User: I have two sequences to work through, one target and one starting binder, with residues counted straight along each chain.

Target, the phosphocarrier protein HPr from Chlamydiia: MKENSNQKKTCPSQARAYFVVQNDRGIHTRPATEIVRLASQFKCDLRLNYRKIEVNARSILGILMLEAGKGARILVKAKGDDAEEAILAMKKLASEQFHIKY

Starting binder, a nanobody: EVQLVESGGGLVQAGGSLRLFCAASGFTFSNALDAWLRQAPGKRREWVALINAGGDTEYADSVKDRFTISRDNAKNTVSLQMNSLKPEDTAIYFCARVDSSHRILWGQGTQVTVSS

Predicted complex (target, then binder):
């Protein structure tokens, strides 16, 4: 174990959390587009996992392949220096139903 | 500009309790997600608790049932009640806010040290 101001062990940041799909029509093209737009604001590697299918959060086709409906619990995995920020932003976006009003 | 300022950190014995506060200046908590994260020495920062605009809360497994996040709109504060503290809870604790544009505001952090 090492500790000092310049020698703090800089591990790649990793974060994970779930969000629940609240949208009545699930993650269709519009929520998927919002997810990609959010992911592009961050530098970390962002993955979404649902029922053991893991996809790149920057891929609209990948996100649609999850076939996540209302109530789906999606695991967000982030790796990179801004991983925690991306997780928090993703959880907020999901809580806002990906800016789709129903 | 909006600032987040943490307070309430300190030294506490294992099994004890501590309450952290995060004060937000210059605005209300409308439509924001607030969170607490922590960074232990030599470890990456990890989220521990959050509360969304609708008041729904979520906790990391490591702190579930011991920590409680709450929000006081009258005081424009977010707090973290930490019970049954363990040495592994020793960390710098940060509050964070995610705004409507998905920008993240960070506090400067407050040290929590749990001794055995």
């Amino acid at each position: 174990m090492k500790e000092n101001s310049n020698q703090k062990k800089t591990c790649p940041s990793q974060a994970r959390a779930y969000f629940v799909v609240q949208n009545d029509r699930g993650i269709h093209t519009r929520p998927a587009t919002e997810i990609v737009r959010l992911a592009s604001q961050f530098k970390c590697d962002l993955r979404l996992n649902y029922r053991k299918i893991e996809v790149n959060a920057r891929s609209i086709l990948g996100i649609l392949m999850l076939e996540a409906g209302k109530g789906a619990r999606i695991l967000v995995k982030a790796k990179g220096d801004d991983a925690e920020e991306a997780i928090l932003a993703m959880k907020k976006l999901a809580s806002e139903q990906f800016h789709i009003k129903y | 500009e909006v600032q987040l300022v943490e307070s309430g950190g300190g030294l506490v014995q294992a099994g004890g309790s501590l309450r952290l506060f995060c004060a937000a200046s210059g605005f209300t908590f409308s439509n924001a997600l607030d969170a607490w994260l922590r960074q232990a020495p030599g470890k990456r920062r990890e989220w521990v608790a959050l509360i969304n605009a609708g008041g729904d809360t979520e906790y990391a497994d490591s702190v579930k049932d011991r920590f409680t996040i709450s929000r006081d709109n009258a005081k424009n504060t977010v707090s973290l009640q930490m019970n049954s503290l363990k040495p592994e809870d020793t960390a710098i604790y940060f509050c964070a806010r995610v705004d409507s544009s998905h920008r993240i505001l960070w506090g400067q952090g407050t040290q929590v040290t749990v001794s055995s």

Where does the binder sit?

Reply: It sits mainly on helical surface of HPr, a small carrier protein in the bacterial sugar-uptake system. The target offers a greasy patch there, Leu38, Leu88, Ala89 and Leu93, edged by charge: Lys91 and Lys92 on one side of the character sheet, Glu84 and Glu85 on the other. The binder's Val98 and His102, both in CDR3, lie against the greasy patch. Its Glu58 forms a salt bridge with the target's Lys91, its Trp106 hydrogen-bonds to Glu85, and the backbones of its Asn31 and Asp99 hydrogen-bond to Lys92. Both the structures and the binding outcomes discussed here are computed from models of the two proteins together; none is a measurement.

User: Start with CDR2. The binder's Leu50 rests against the target's Lys91. What does L50S do?

Reply: It ranks far better than the starting design, so L50S is carried forward into the parent sequence. Leu50 gives the lysine a greasy neighbour; Ser50 is smaller and polar, and only grazes it. A plausible reason is that a small polar side chain suits this charged spot better than leucine. The whole pose also shifts, however: the binder's Asn52 gains a hydrogen bond to the target's Ser95 and His102 reaches Ala89, while Ile104 lets go of Phe42. The gain can't be pinned on residue 50's own contacts.

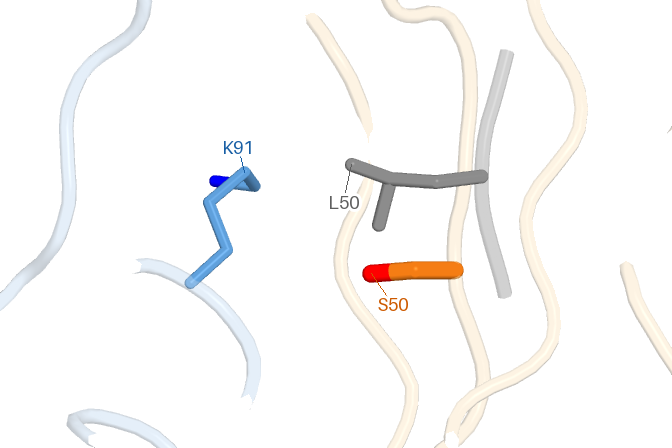
Close-up of L50S beside the target's Lys91, with the old side chain in gray, the new one in orange and the target residue in blue. Each close-up shows one of several predicted models, with close polar atoms joined by dashes; some don't hold up in repeat predictions, and the text doesn't count them.

User: Next is Asn52, also in CDR2, which now hydrogen-bonds to both the side chain and the backbone of the target's Ser95. What about N52R?

Reply: The predicted affinity falls sharply, and the parent sequence keeps Asn52. Asparagine is compact and neutral, and it holds Ser95 by hydrogen bonds as well as by direct packing. With Arg52 the model no longer settles on a reliable way for the two proteins to dock, so there are no new contacts to read. The likely problem is charge: arginine brings a positive group to a stretch of the target that already carries Lys91 and Lys92.

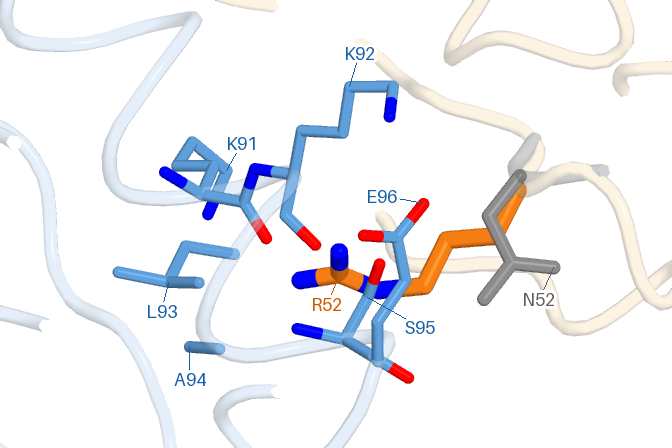
Close-up of N52R, laid onto the earlier design's pose, near the target's Lys91, Lys92, Leu93, Ala94, Ser95 and Glu96.

User: Moving to CDR1, the binder's Ala32 makes only slight contact with the target's Lys92. Does A32G matter?

Reply: It does, by the model: this substitution makes binding much less likely, and it is not kept. Alanine has just one methyl group to lose, yet the predicted docking becomes unreliable with Gly32. The slight contact with Lys92 doesn't account for so large a drop. Glycine makes a backbone more flexible, which may unsettle the loop, but that is only an inference.

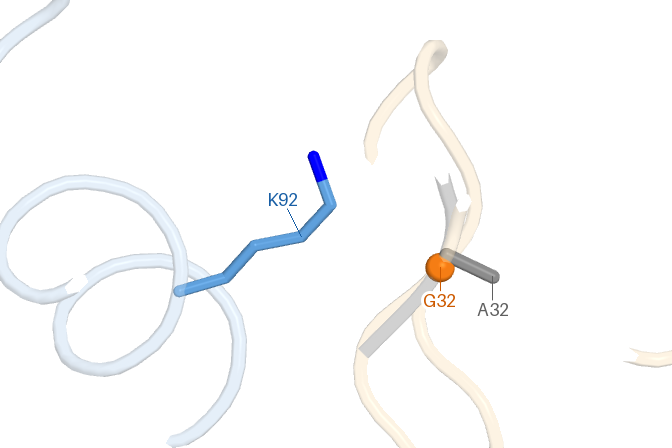
Close-up of A32G near the target's Lys92.

User: Back in CDR2, Asp56 lies at the edge of the interface, just touching the target's Ser95. How does D56G fare?

Reply: It ranks lower than the parent sequence, so Asp56 stays. The aspartate's light contact with Ser95 disappears, since glycine has no side chain to offer. The neighbouring Asn52 of the binder also loses its hydrogen bond to the side chain of Ser95. The drop probably reflects this thinner polar contact around Ser95, though the contacts can't say how much each loss costs.

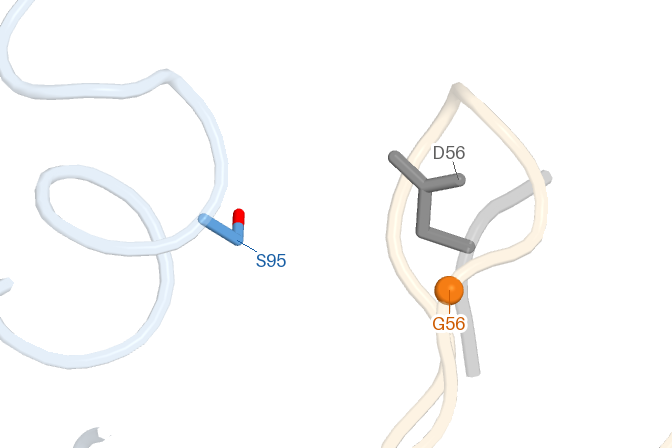
Close-up of D56G near the target's Ser95.

User: Now two changes together: L33F in CDR1, where leucine lies against the target's Lys92, and S101H in CDR3, where serine just reaches Gln41. What happens?

Reply: The pair ranks better, and both substitutions enter the parent sequence. Phe33 covers Lys91 as well as Lys92, whereas Leu33 covered only Lys92. His101 touches Gln41 as lightly as Ser101 did. Elsewhere, the binder's Ile104 regains its contact with the target's Phe42. The broader aromatic ring may help by covering more of the two lysines, but the substitutions arrive together, so neither can be given the credit.

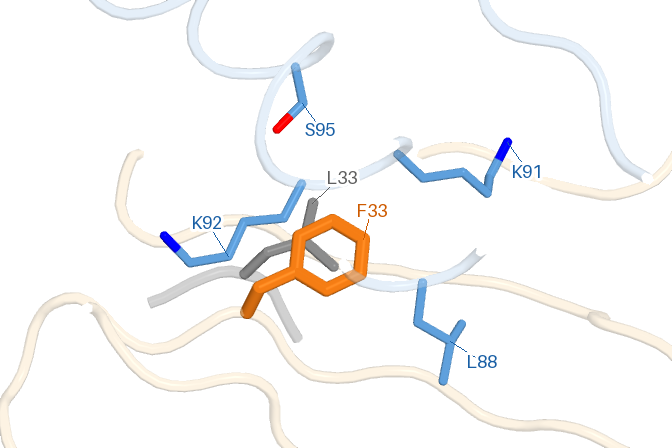
Close-up of L33F, one of the round's two substitutions, near the target's Leu88, Lys91, Lys92 and Ser95.

User: The binder's His102, in CDR3, touches the target's Leu38, Gln41 and Ala89, with a hydrogen bond to Gln41. What does H102Y change?

Reply: The modelled interaction gets stronger, and Tyr102 joins the parent sequence. Tyrosine gives up the hydrogen bond to Gln41 but makes new ones to Glu96 and His99. It stays against Leu38 and Ala89 and adds Lys92, Leu93 and His99. The likely reason is that tyrosine pairs a large aromatic ring, suited to the greasy patch, with a polar hydroxyl. The backbone of the binder's His101 also gains a hydrogen bond to Gln41. Asn52 drops its bond to the side chain of Ser95 while keeping the one to its backbone, so losing that bond doesn't prevent a gain.

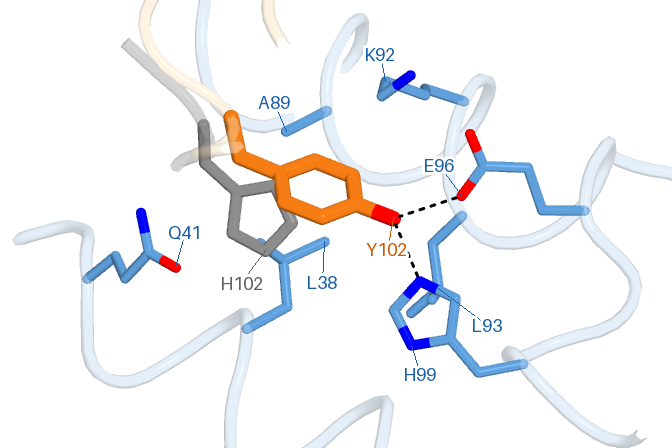
Close-up of H102Y among the target's Leu38, Gln41, Ala89, Lys92, Leu93, Glu96 and His99.

User: With Tyr102 in place, what if Phe33 in CDR1 goes back to leucine, F33L?

Reply: The predicted ranking hardly moves, and the parent sequence keeps Phe33. Leu33 still lies against the target's Lys92 but gives up Lys91, and the binder's Asn52 loses its hydrogen bond to the backbone of Ser95. Neither loss shows up as a clear penalty. Both side chains are greasy, which may be enough at this position; in this parent, the extra reach of the aromatic ring brings no evident advantage.

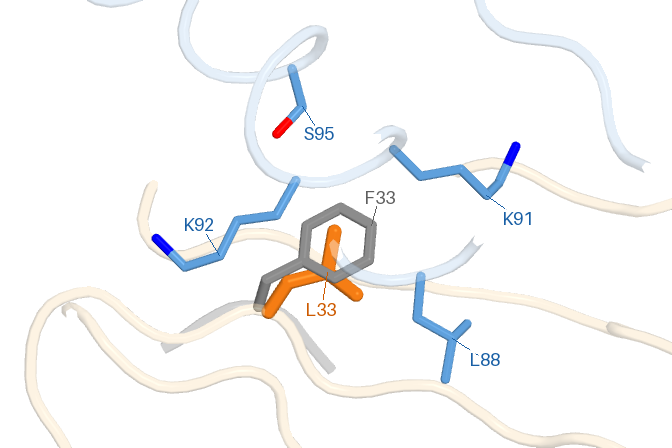
Close-up of F33L near the target's Leu88, Lys91, Lys92 and Ser95.

User: Val98 in CDR3 sits against the target's Leu88 and Lys92. Is V98D workable, given that lysine?

Reply: Not according to the prediction: V98D ranks far worse and is left out. Valine offers a compact greasy surface to Leu88 and to the side chain of Lys92. With Asp98, the model finds no dependable docking at all. An aspartate might be expected to attract the lysine, but it also puts a negative charge against Leu88, and that mismatch is the likelier explanation.

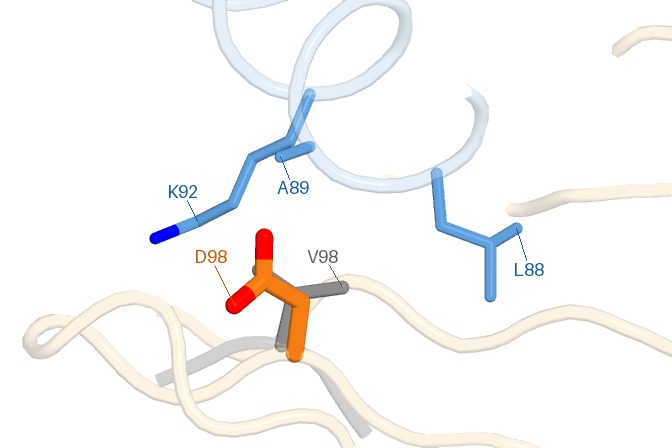
Close-up of V98D near the target's Leu88, Ala89 and Lys92.

User: Two residues along in CDR3, Ser100 makes only a light contact with the target's Lys92. What does S100I do?

Reply: It leaves the predicted affinity about level, so the parent sequence is unchanged. Ile100 is larger and greasier than Ser100, yet it meets Lys92 just as lightly. The binder's Asn52 regains a hydrogen bond to the side chain of Ser95, again without a visible benefit. The side chain at position 100 probably contributes little because it has so little contact with the target.

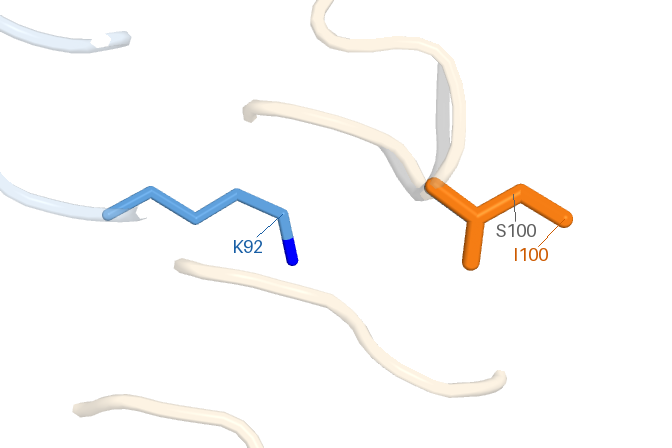
Close-up of S100I near the target's Lys92.

User: Asn52 in CDR2 currently hydrogen-bonds to the backbone of the target's Ser95 and rests against that residue. How about N52Q, a longer side chain of the same polar kind?

Reply: N52Q ranks about the same, and Asn52 is retained. Gln52 stays against Ser95 but no longer makes the hydrogen bond to its backbone. Meanwhile the binder's Ile104 picks up contact with the target's Leu88. Glutamine is longer but still neutral, which fits the idea that arginine's charge, more than its length, is the trouble here.

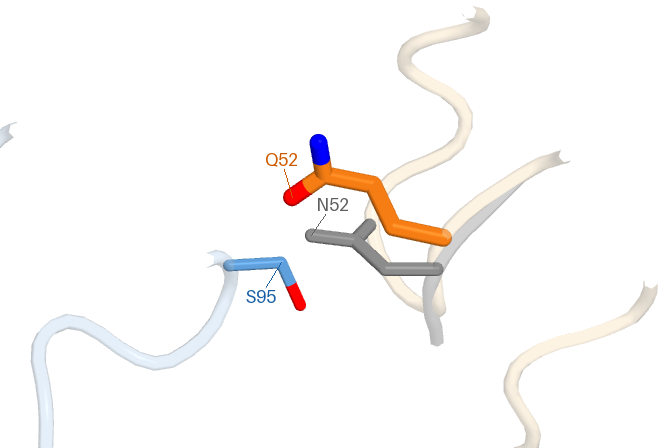
Close-up of N52Q near the target's Ser95.

User: Another pair: F33L in CDR1 again, this time with H101G in CDR3. His101 uses its backbone to hydrogen-bond to the target's Gln41. What is the result?

Reply: There is no meaningful change in the ranking, and neither substitution is adopted. Leu33 keeps Lys92 and loses Lys91, as before. Gly101 keeps the hydrogen bond to Gln41, which is possible because the backbone makes it. Asn52 also gains a bond to the side chain of Ser95. The histidine side chain therefore seems dispensable in this setting, although a paired test can't rule out small effects that cancel.

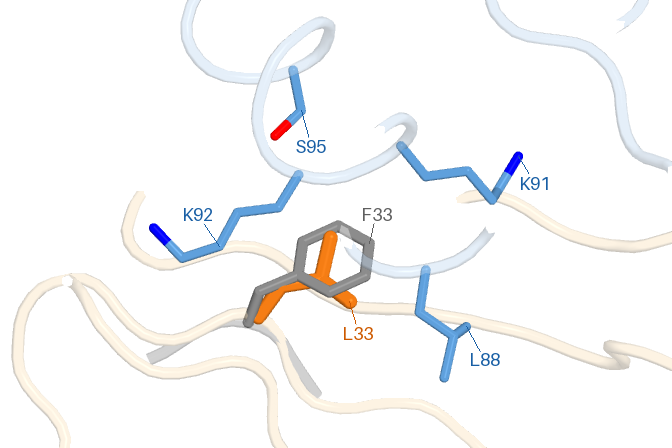
Close-up of F33L, one of the round's two substitutions, near the target's Leu88, Lys91, Lys92 and Ser95.

User: Asn31 in CDR1 also works through its backbone, with a hydrogen bond to the target's Lys92. Does N31F disturb it?

Reply: The bond survives, and the design ranks level with the parent sequence, which keeps Asn31. Phe31 swaps a small polar side chain for a large aromatic one without adding any listed contact. Since the backbone makes the key interaction, the side chain here probably has considerable freedom.

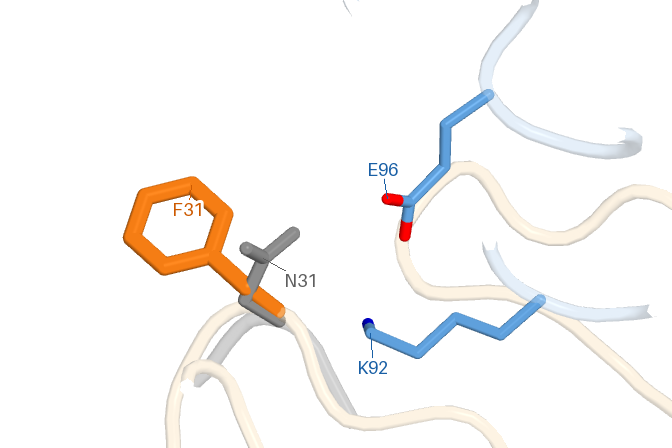
Close-up of N31F near the target's Lys92 and Glu96.

User: Ile104, late in CDR3, lies against the target's Glu85. Would I104R pair with that acid?

Reply: Arg104 does lie against Glu85, but no salt bridge appears, and the design is much less likely to bind, by the model. Ile104 stays. The damage shows up nearby: the backbone of the binder's His101 loses its hydrogen bond to Gln41, and Tyr102 lets go of Lys92 and Leu93, gaining only Gln41. Asn52's new bond to Ser95 doesn't make up for this. A long charged side chain probably fits poorly where a greasy one had been.

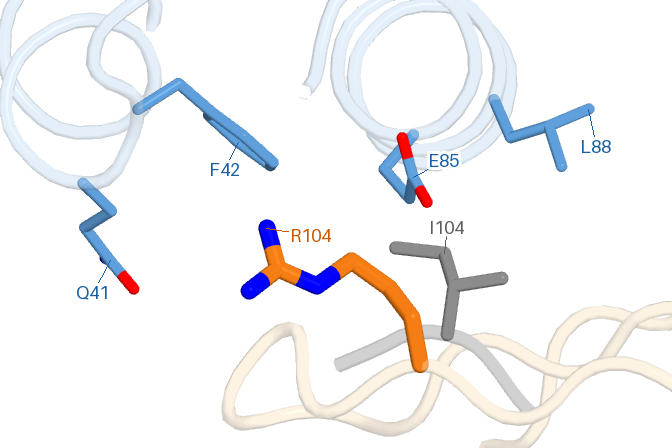
Close-up of I104R near the target's Gln41, Phe42, Glu85 and Leu88.

User: Ala35, at the end of CDR1, just meets the target's Leu88. Since both are greasy, what does A35L give?

Reply: It ranks worse, and Ala35 remains. Leu35 touches Leu88 no more firmly than alanine did, so the added bulk buys nothing there. At the same time, the binder's framework residue Trp106 loses its packing against Glu85. Leucine's size may be crowding its surroundings, though the contacts show only that loss.

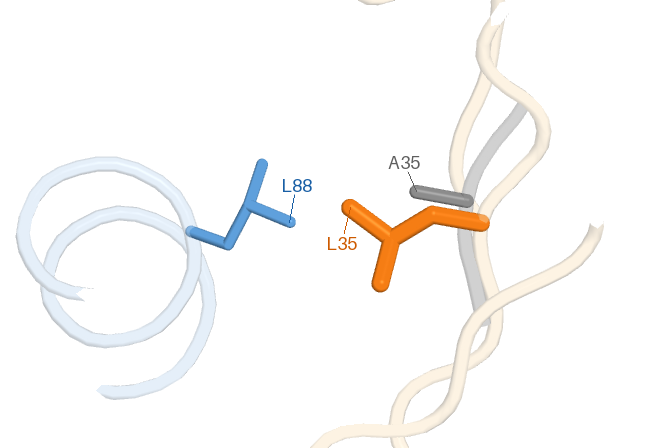
Close-up of A35L near the target's Leu88.

User: Now F33V in CDR1 together with I104S in CDR3. Phe33 covers the target's Lys91 and Lys92, and Ile104 rests on Glu85. What is the outcome?

Reply: The predicted affinity drops heavily, and both original residues are kept. Val33 holds on to Lys92 but not Lys91, and Ser104 still lies against Glu85. Two hydrogen bonds vanish: Asn52 to the backbone of Ser95, and the backbone of His101 to Gln41. Losing the greasy side chain at 104 is a plausible cause, since arginine there also does badly, but this pair doesn't separate the two substitutions.

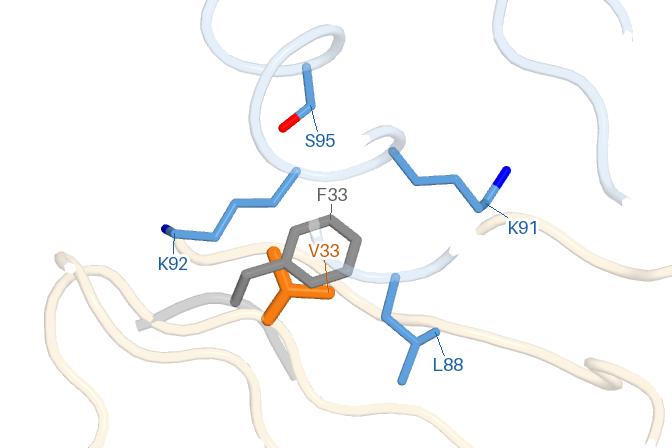
Close-up of F33V, one of the round's two substitutions, near the target's Leu88, Lys91, Lys92 and Ser95.

User: In CDR2, Glu58 forms a salt bridge with the target's Lys91. Can the shorter acid do the job, as E58D?

Reply: It can in the model: E58D ranks about equal to the parent sequence, which still keeps Glu58. Asp58 forms the same salt bridge with Lys91. The shared negative charge is probably what matters, with one carbon of length making little difference.

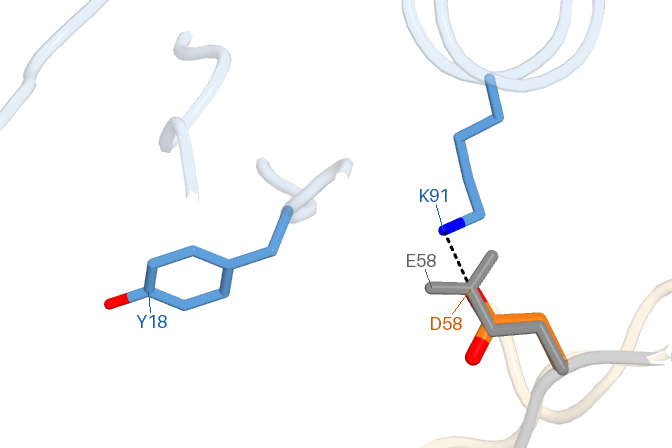
Close-up of E58D near the target's Tyr18 and Lys91.

User: One more at position 52 in CDR2: N52S, which trims the side chain that holds the target's Ser95. What then?

Reply: The ranking stays roughly where it is, and N52S is not taken up. Ser52 only brushes Ser95 and loses the hydrogen bond to its backbone. In exchange, the binder's Phe33 moves onto Ser95 and Ile104 reaches Leu88. Those new contacts may offset the loss. Serine is small and neutral, so it also avoids arginine's charge.

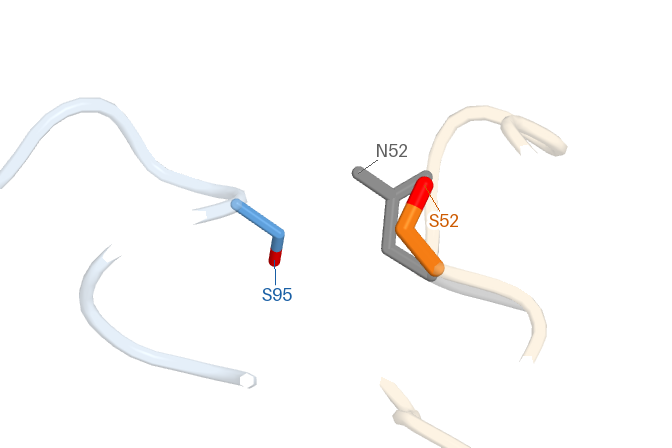
Close-up of N52S near the target's Ser95.

User: So which design comes out on top, and what does it look like?

Reply: It is the parent sequence reached with H102Y, carrying L33F, L50S, S101H and H102Y. It ranks far better than the starting design, and its predicted interface is a confident one.

Final design: EVQLVESGGGLVQAGGSLRLFCAASGFTFSNAFDAWLRQAPGKRREWVASINAGGDTEYADSVKDRFTISRDNAKNTVSLQMNSLKPEDTAIYFCARVDSHYRILWGQGTQVTVSS

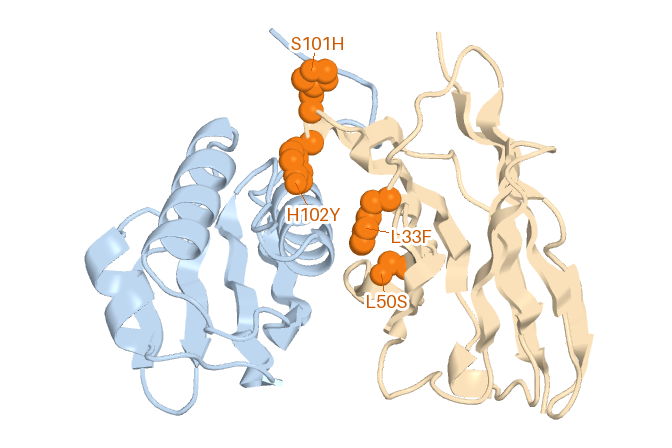
The whole final complex, with the target in pale blue, the binder in pale orange, and the changed side chains L33F, L50S, S101H and H102Y as orange spheres.

User: What, then, does this target want from a binder?

Reply: The predictions favor a greasy and aromatic CDR3 framed by well-placed polar and charged groups. At 102, tyrosine beats histidine, covering the target's Leu38, Ala89 and Leu93 while hydrogen-bonding to Glu96 and His99. At 98, keep a compact greasy residue such as valine against Leu88, and avoid aspartate. At 104, isoleucine is favored: arginine does badly alone, and serine does badly alongside F33V, so the case against serine is less certain.

Facing the lysines, an acid at 58 keeps the salt bridge with Lys91, and either glutamate or aspartate serves. Serine at 50 is strongly favored over leucine, though the pose shifts with it. Position 33 accepts phenylalanine or leucine in the later parent; valine is tried only alongside I104S, so its own effect is unknown. Near Ser95, position 52 tolerates asparagine, glutamine or serine but not arginine, and aspartate at 56 is better than glycine.

Small residues matter too: keep alanine at 32 rather than glycine, and at 35 rather than leucine. Positions 31 and 101 work through backbone hydrogen bonds to Lys92 and Gln41, so their side chains look freer, as does the one at 100. Above all, avoid putting a charge where the binder needs a greasy contact, or a positive charge at 52, close to the target's lysines.